Q: What are the two sequences?

A: The target is a HEAT repeat protein from Kineococcus xinjiangensis: MPLDCCDDHEQYRRDKVADIQGQDVIAATDALLELALNDPDRAFVEDLLVRVLEQPGAVDVRALAVTCLGHTARIHGAIGHHRVLPLLAGLRNDLDPDVACRVDDALGDIEMFAPPSSGSESG

The starting binder is a nanobody: DVQLQASGGGSVQAGGSLRLSCVASQNLGDNTLLGWYRQVPGSQRERVALILYDYIEYAGSVEGRFTISRDNAKNSIYLQMNNLKPEDSAVYYCRAKTSKVYWGQGTQVTVSS

Predicted starting complex, target first:
């Protein structure tokens, strides 16, 4: 859902990013899901998810980030394929099976809702 | 403030089922992040299931066995737990997040071999 009711959506984003970077795994997973489902800026959400996955971190946070790339494709009908598909392909080999096992579901969402040949990923 | 009352815990043999209920003191909109968490003594609370709008997320250890649902008309969230295992034994907490976080008091689930 859009954040139109909040005058300072930058503060909202800063608070959520801080939670994602913090030590409280419950707060981090809440914030990640809330941003992925509520923030209207696909590019911002995608960039955040990619950065979460490029760093070491709690398994639950990283696993949810994989799932949220699928949600982003489904919600927006678009994803940055050039950046996201190689990242997901590499995560199939992640040493953590909870991260690796979500990759195929996320790729399935991307293929269903934001396929590379559709032109929706051109943004 | 929102008050959450969890119930439905108890003792059950492995393979059995339980249904947890959590009633909120006021209406919770679809934009409320709702969930069930569990804790064994000496460990951190861990996520069991979340629901936000129509999206549901389960911990890998319970997927296929547990089902979260909500009934907005009754201000309630539920956790149907099937094929219970001894490792599911824990205190289960419901949780609602709006601008603030609200926790239920917890309900004990004990699964014996």
């Amino acid at each position: 859902m859009p954040l139109d009711c909040c005058d300072d959506h930058e503060q909202y984003r800063r608070d959520k990013v801080a939670d994602i970077q913090g030590q409280d795994v419950i707060a981090a997973t809440d914030a990640l899901l809330e941003l992925a489902l509520n923030d209207p800026d696909r590019a911002f959400v995608e960039d955040l998810l990619v950065r979460v996955l490029e760093q070491p971190g709690a398994v639950d946070v990283r696993a949810l980030a994989v799932t949220c790339l699928g949600h982003t494709a489904r919600i927006h009908g678009a994803i940055g394929h050039h950046r996201v598909l190689p990242l997901l392909a590499g995560l199939r080999n992640d040493l953590d099976p909870d991260v690796a096992c979500r990759v195929d579901d996320a790729l399935g969402d991307i293929e269903m809702f934001a396929p590379p040949s559709s032109g929706s990923e051109s943004g | 403030d929102v008050q959450l009352q969890a119930s439905g815990g108890g003792s059950v043999q492995a393979g059995g089922s339980l249904r947890l209920s959590c009633v909120a003191s006021q209406n919770l909109g679809d934009n409320t992040l709702l969930g069930w968490y569990r804790q064994v003594p000496g460990s951190q609370r861990e996520r069991v299931a979340l629901i936000l709008y129509d999206y549901i997320e389960y911990a890998g250890s319970v997927e296929g066995r547990f089902t979260i649902s909500r009934d907005n008309a009754k201000n309630s969230i539920y956790l149907q737990m099937n094929n219970l295992k001894p490792e599911d034994s824990a205190v289960y907490y419901c949780r609602a997040k709006t601008s603030k976080v609200y926790w239920g008091q917890g309900t004990q689930v004990t699964v014996s071999s």

Residues are numbered sequentially along each chain, not by an antibody scheme. All structures and outcomes here are computed predictions rather than laboratory measurements.

Q: Where does the nanobody sit?

A: It lies across the target's helices. Binder Leu33 in CDR1, and Arg95 and Lys97 in CDR3, face the acidic target residues Asp30 and Glu34. In CDR2, Leu52, Tyr53 and Tyr55 gather around target Leu37, while Glu57 pairs with target Arg102. Framework Tyr37 rests against target Ile26.

Q: What does mutating the binder's lysine 97 to tyrosine do?

A: The mutant scores far below the starting design. Lys97 lies against target Asp30 and Glu34 and forms a salt bridge with the latter, whereas the mutant has no reliable placement. Losing that charge pair probably costs more than is gained by removing a positive charge near target Lys16.

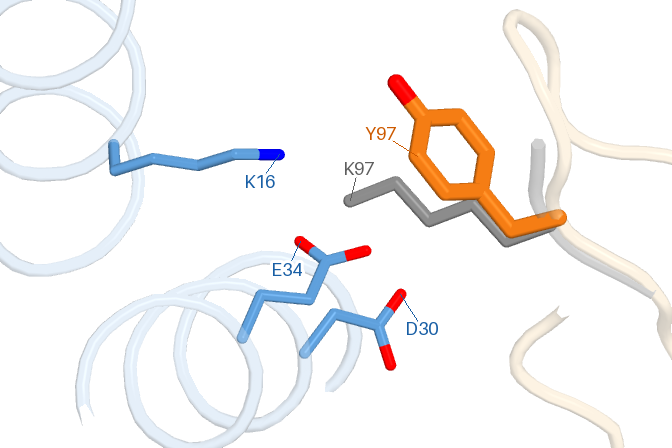
Lysine 97 to tyrosine near target Lys16, Asp30 and Glu34, with the old side chain gray, the new one orange and target residues blue. Here and below, any dashes link polar atoms that lie close in one sampled model; the text follows the consensus of the predictions, so the two can differ.

Q: What about leucine 33 to histidine, leucine 52 to phenylalanine and arginine 95 to tryptophan together?

A: The modelled interface deteriorates sharply, leaving no dependable arrangement. The leucines cover target Asp30, Glu34 and Leu37, and Arg95 pairs with Asp30. Tryptophan cannot supply that salt bridge, but any of the mutations could be responsible.

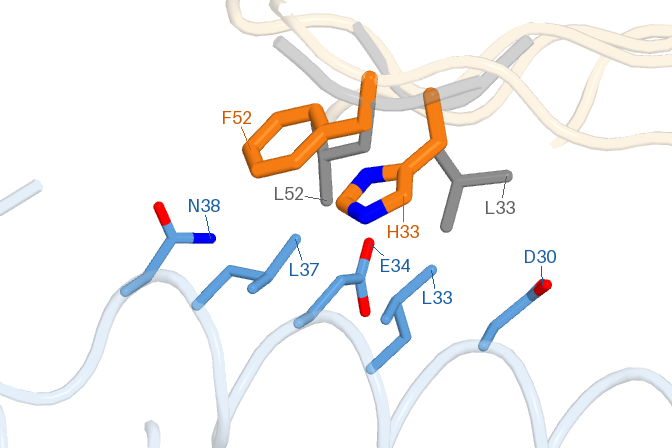
Leucine 33 to histidine and leucine 52 to phenylalanine beside target Asp30, Glu34 and Leu37.

Q: And tyrosine 53 to asparagine?

A: That is predicted to be neutral, so the starting design remains the current lead. Tyrosine leans on target Leu37 and Asn38 and hydrogen-bonds to the latter. Asparagine only grazes Asn38, which suggests the ring is dispensable.

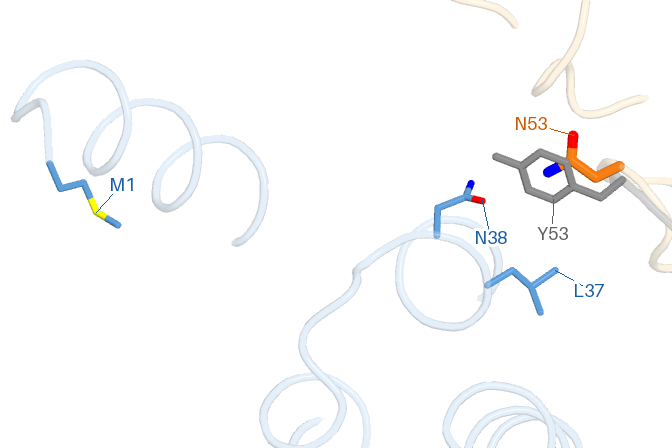
Tyrosine 53 to asparagine beside target Leu37 and Asn38.

Q: How do leucine 33 to lysine, tyrosine 55 to valine and glutamate 57 to serine fare together?

A: This mutant is predicted to bind much worse, and its position is uncertain. It shrinks the side chain lying against target Leu37 and His71, removes the charge that pairs with Arg102, and replaces the leucine over Asp30 and Glu34. These effects cannot be separated.

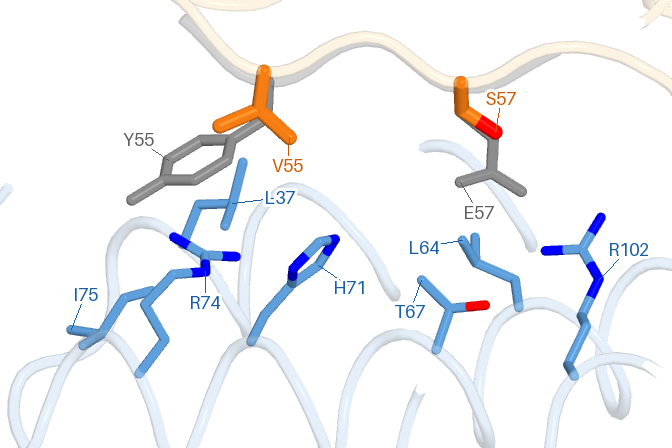
Tyrosine 55 to valine and glutamate 57 to serine near target Leu37, Leu64, His71 and Arg102.

Q: Suppose tyrosine 53 goes to serine, tyrosine 55 to arginine and lysine 97 to histidine?

A: The combination is predicted to be strongly deleterious, with no convincing docking. The rings that meet target Leu37 are gone, and histidine, mostly uncharged at neutral pH, is a poor substitute in the salt bridge to Glu34. Either change might contribute.

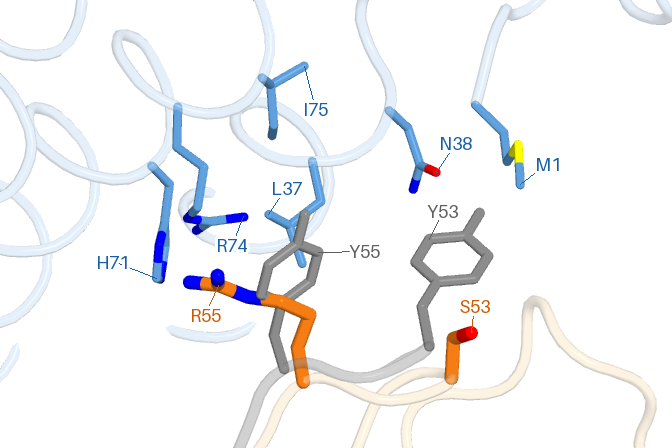
Tyrosine 55 to arginine and tyrosine 53 to serine around target Leu37, Asn38 and His71.

Q: What follows from leucine 33 to alanine, tyrosine 58 to lysine and arginine 95 to lysine?

A: It scores far below the current lead and has no settled placement. Alanine offers less surface to target Asp30 and Glu34. Lysine 95 keeps the charge but lacks arginine's reach toward Asp30, and lysine 58 puts a positive charge where tyrosine brushes target Arg102. None can be singled out.

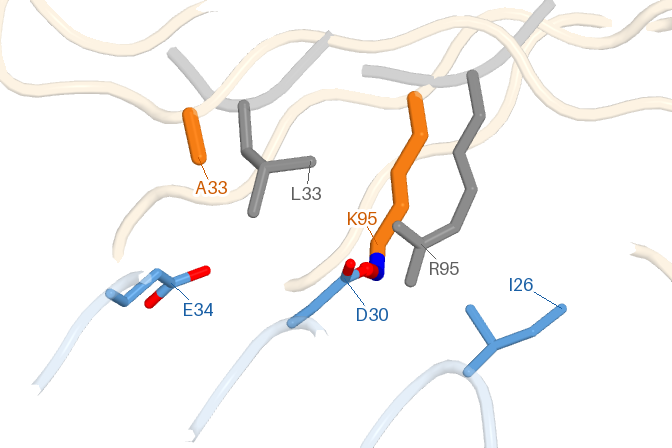
Arginine 95 to lysine and leucine 33 to alanine near target Ile26, Asp30 and Glu34.

Q: What about arginine 95 to methionine alone?

A: The modelled interface deteriorates severely, and the complex can no longer be placed with confidence. Methionine is long and flexible but uncharged, so the salt bridge to target Asp30 looks like an anchor.

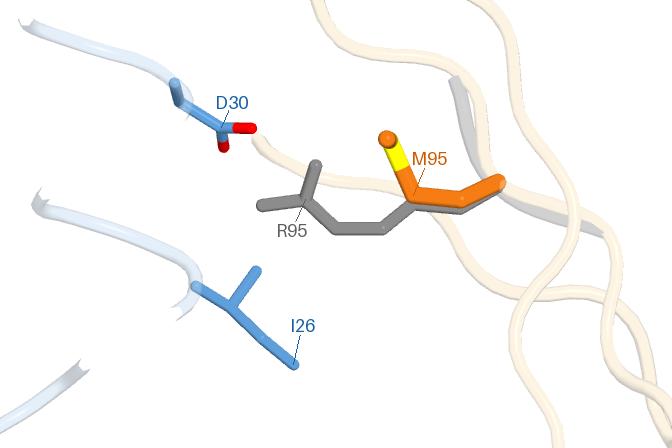
Arginine 95 to methionine beside target Ile26 and Asp30.

Q: How does tyrosine 53 to valine compare?

A: It is predicted to bind worse. Valine keeps no lasting contact with target Leu37 or Asn38. Since asparagine also gives up most of that contact at no cost, the contacts alone do not explain this. Valine's branching next to the backbone may suit the loop poorly.

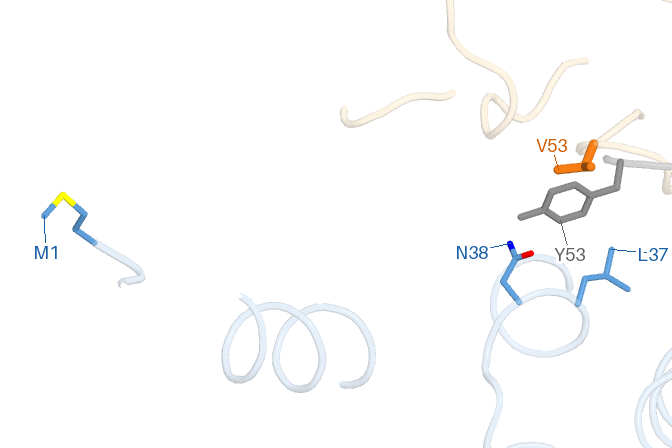
Tyrosine 53 to valine near target Leu37 and Asn38.

Q: And tyrosine 53 to glutamine?

A: The mutant scores about level with the current lead. Glutamine's amide preserves the hydrogen bond to target Asn38, and the ring's contact with Leu37 is apparently not missed.

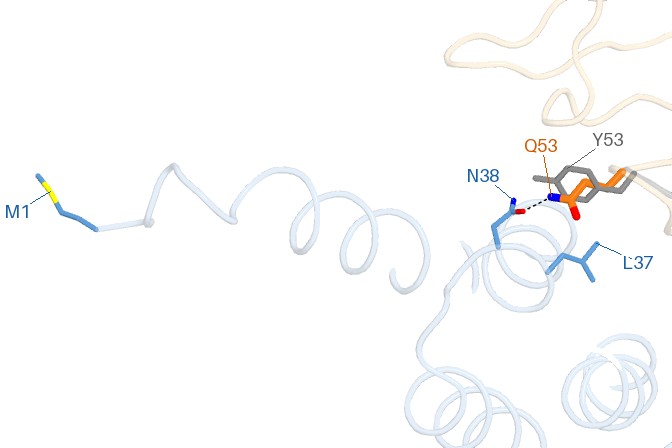
Tyrosine 53 to glutamine facing target Leu37 and Asn38.

Q: What does tyrosine 53 to arginine do?

A: It too is predicted to be neutral and is not kept. Arginine hydrogen-bonds to target Asn38 and the backbone of Leu37. Elsewhere, binder Asp54 gains a salt bridge to target Arg74, while binder Glu57 loses its own to Arg102 and binder Tyr37 leaves Ile26. The gains and losses may cancel.

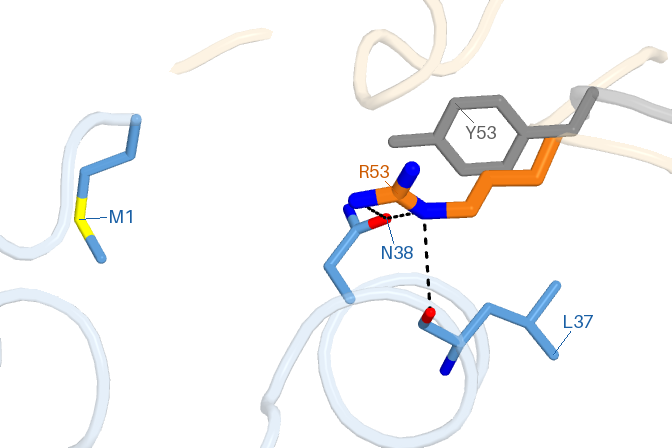
Tyrosine 53 to arginine next to target Leu37 and Asn38.

Q: What happens with tyrosine 55 to phenylalanine?

A: The modelled interface improves greatly, and this mutant becomes the current lead. Tyrosine touches target Leu37 and His71, while phenylalanine also reaches target Leu33, Leu64 and Thr67. Without a hydroxyl that needs water or a polar partner, the ring can probably settle further into this largely hydrophobic patch. Framework Arg47 also gains a salt bridge to target Asp60.

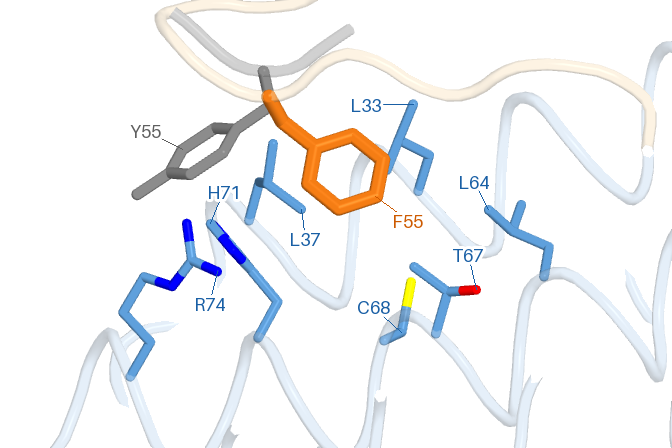
Tyrosine 55 to phenylalanine among target Leu33, Leu37, Leu64, Thr67 and His71.

Q: From there, what about leucine 33 to methionine, phenylalanine 55 to tyrosine and lysine 97 to glutamine?

A: The result scores far below the current lead, with no trustworthy binding geometry. The hydroxyl returns to the hydrophobic patch, the side chain over target Asp30 changes shape, and glutamine cannot form the salt bridge to Glu34. The starting design docks with Tyr55, so that reversal is unlikely to be the whole cause.

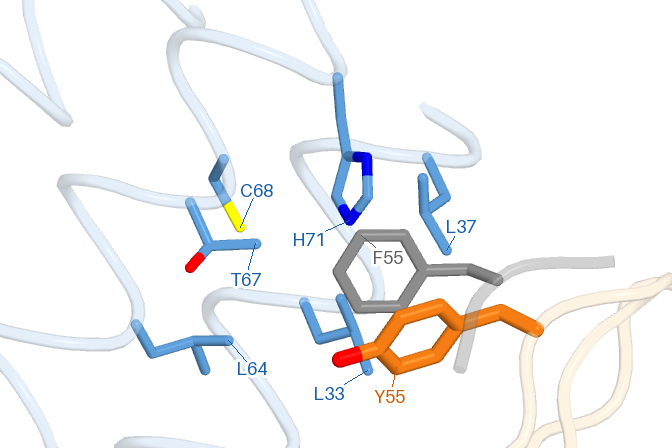
Phenylalanine 55 to tyrosine amid target Leu33, Leu37, Leu64 and His71.

Q: And leucine 50 to glutamate, arginine 95 to leucine and lysine 97 to threonine?

A: Together they are predicted to be highly deleterious, and no clear docking emerges. The positive partners of target Asp30 and Glu34 disappear, and an acid replaces a CDR2 leucine that skims target Leu33. This fits the earlier single mutants at 95 and 97, but leaves position 50's role open.

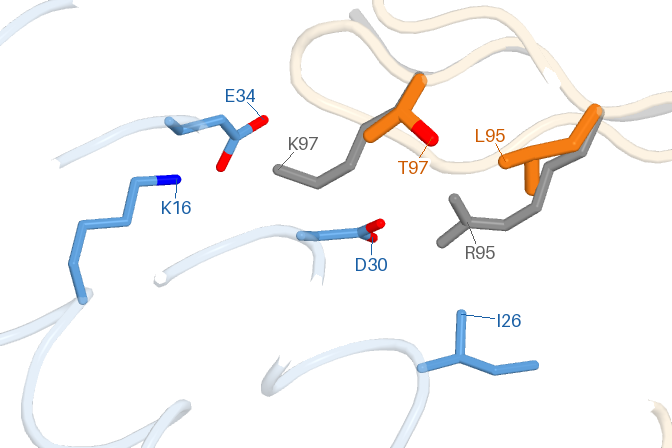
Lysine 97 to threonine and arginine 95 to leucine near target Lys16, Ile26, Asp30 and Glu34.

Q: How does tyrosine 53 to glutamine behave with Phe55 in place?

A: Predicted binding is essentially unchanged, so Tyr53 stays. As before, glutamine gives up the contact with target Leu37 but holds the hydrogen bond to Asn38.

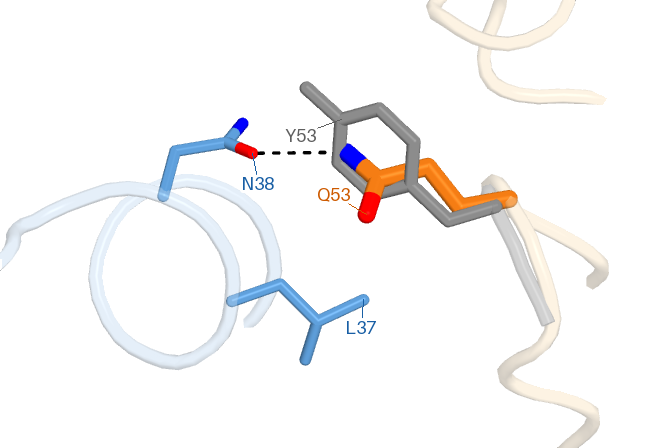
Tyrosine 53 to glutamine alongside target Leu37 and Asn38.

Q: What about the binder's leucine 33 to isoleucine?

A: This mutant is predicted to bind better and takes over as the current lead. Isoleucine still covers target Asp30 and Glu34 and now meets target Leu33 too. Binder Phe55 also reaches target Cys68, Glu57 hydrogen-bonds to Thr67, and Arg95 lies against Ile26. The different branching may let the whole face seat more snugly.

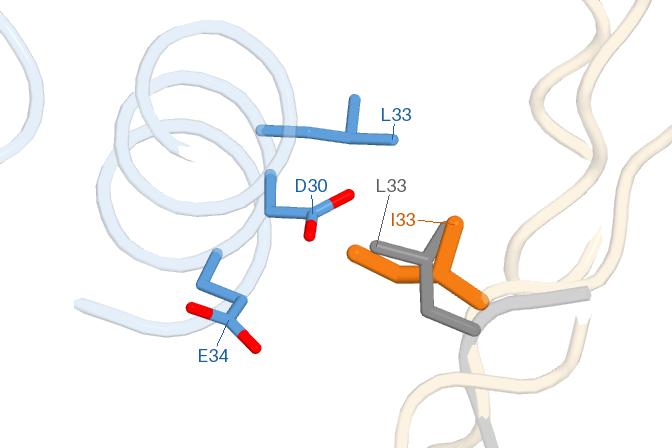
Binder leucine 33 to isoleucine against target Asp30, Leu33 and Glu34.

Q: And phenylalanine 55 to isoleucine?

A: It scores about the same, and Phe55 is retained. Isoleucine holds target Leu37 and His71 but loses the rest of the patch, while binder Leu52 and Lys97 gain contact with target Glu34. Those shifts may compensate, and a nonpolar side chain seems to matter more here than a ring.

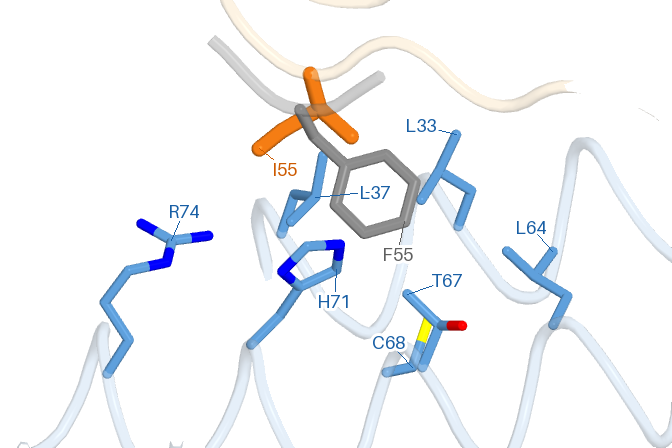
Phenylalanine 55 to isoleucine near target Leu33, Leu37, Leu64 and His71.

Q: What does leucine 52 to glutamine do?

A: The modelled interface deteriorates markedly. Leucine contacts target Leu33 and Leu37, glutamine keeps only Leu37, and binder Arg95 slips off Ile26. A polar amide is probably costly to bury against these leucines.

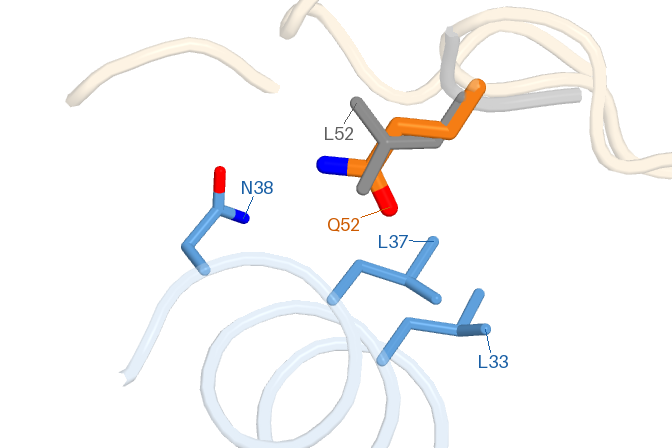
Leucine 52 to glutamine beside target Leu33, Leu37 and Asn38.

Q: What about phenylalanine 55 to tyrosine by itself?

A: It is predicted to bind worse than the current lead. The ring stays in the patch but loses target Leu37 and Cys68, and binder Asp54 loses a salt bridge to target Arg74. This supports the inference that the hydroxyl fits poorly here.

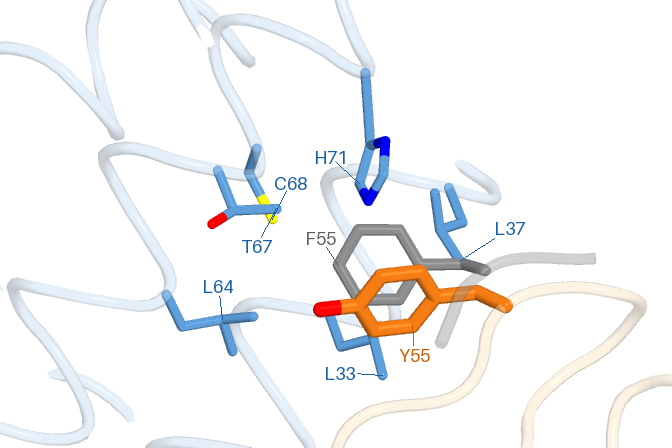
Phenylalanine 55 to tyrosine surrounded by target Leu33, Leu37, Leu64, Cys68 and His71.

Q: And leucine 52 to phenylalanine, tyrosine 53 to glycine and glutamate 57 to aspartate together?

A: The mutant scores above the current lead and replaces it. Phe52 adds target Glu34 to leucine's contacts with Leu33 and Leu37. Gly53 makes no persistent contact, and the shorter Asp57 lets go of Thr67 but keeps Leu64 and the salt bridge to Arg102. Broader coverage by Phe52 or a more flexible loop could help, but no mutation is isolated.

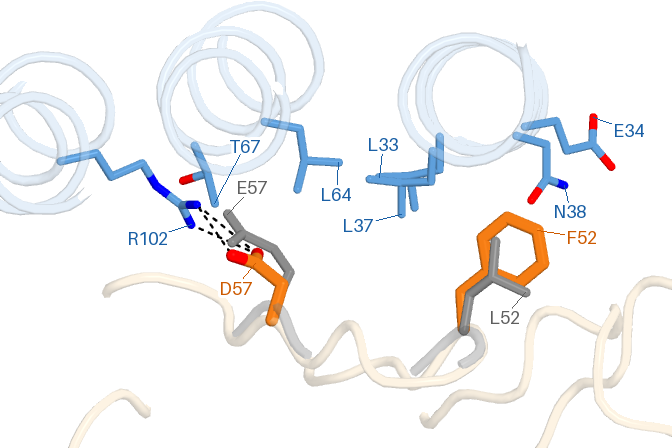
Glutamate 57 to aspartate and leucine 52 to phenylalanine near target Leu33, Glu34, Leu37, Leu64 and Arg102.

Q: Which design comes out best overall?

A: That one, which has a confidently modelled interface and is predicted to bind far better than the start. It carries Ile33, Phe52, Gly53, Phe55 and Asp57: DVQLQASGGGSVQAGGSLRLSCVASQNLGDNTILGWYRQVPGSQRERVALIFGDFIDYAGSVEGRFTISRDNAKNSIYLQMNNLKPEDSAVYYCRAKTSKVYWGQGTQVTVSS

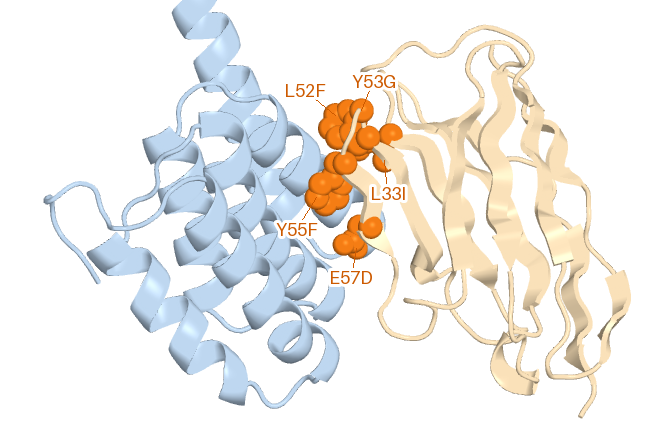
The final complex, with the target pale blue, the binder pale orange and side chains that differ from the start as orange spheres.

Q: What does this target want from a binder?

A: The predictions favor positive charges facing its acidic patch, with binder Arg95 on target Asp30 and binder Lys97 on Glu34. Every mutant altering either fares far worse, including the uncharged single replacements.

They also favor nonpolar side chains over target Leu33, Leu37 and Leu64. Binder position 55 suits phenylalanine or isoleucine, position 52 takes leucine or, in the final combination, phenylalanine, and position 33 prefers isoleucine to leucine. An acid at 57 pairs with target Arg102 in each lead, though its importance is not tested alone. Position 53 accepts several polar residues, and glycine in combination.

The changes to avoid, by these predictions, are removing the charge at 95 or 97, glutamine at 52, valine at 53 and tyrosine's hydroxyl at 55.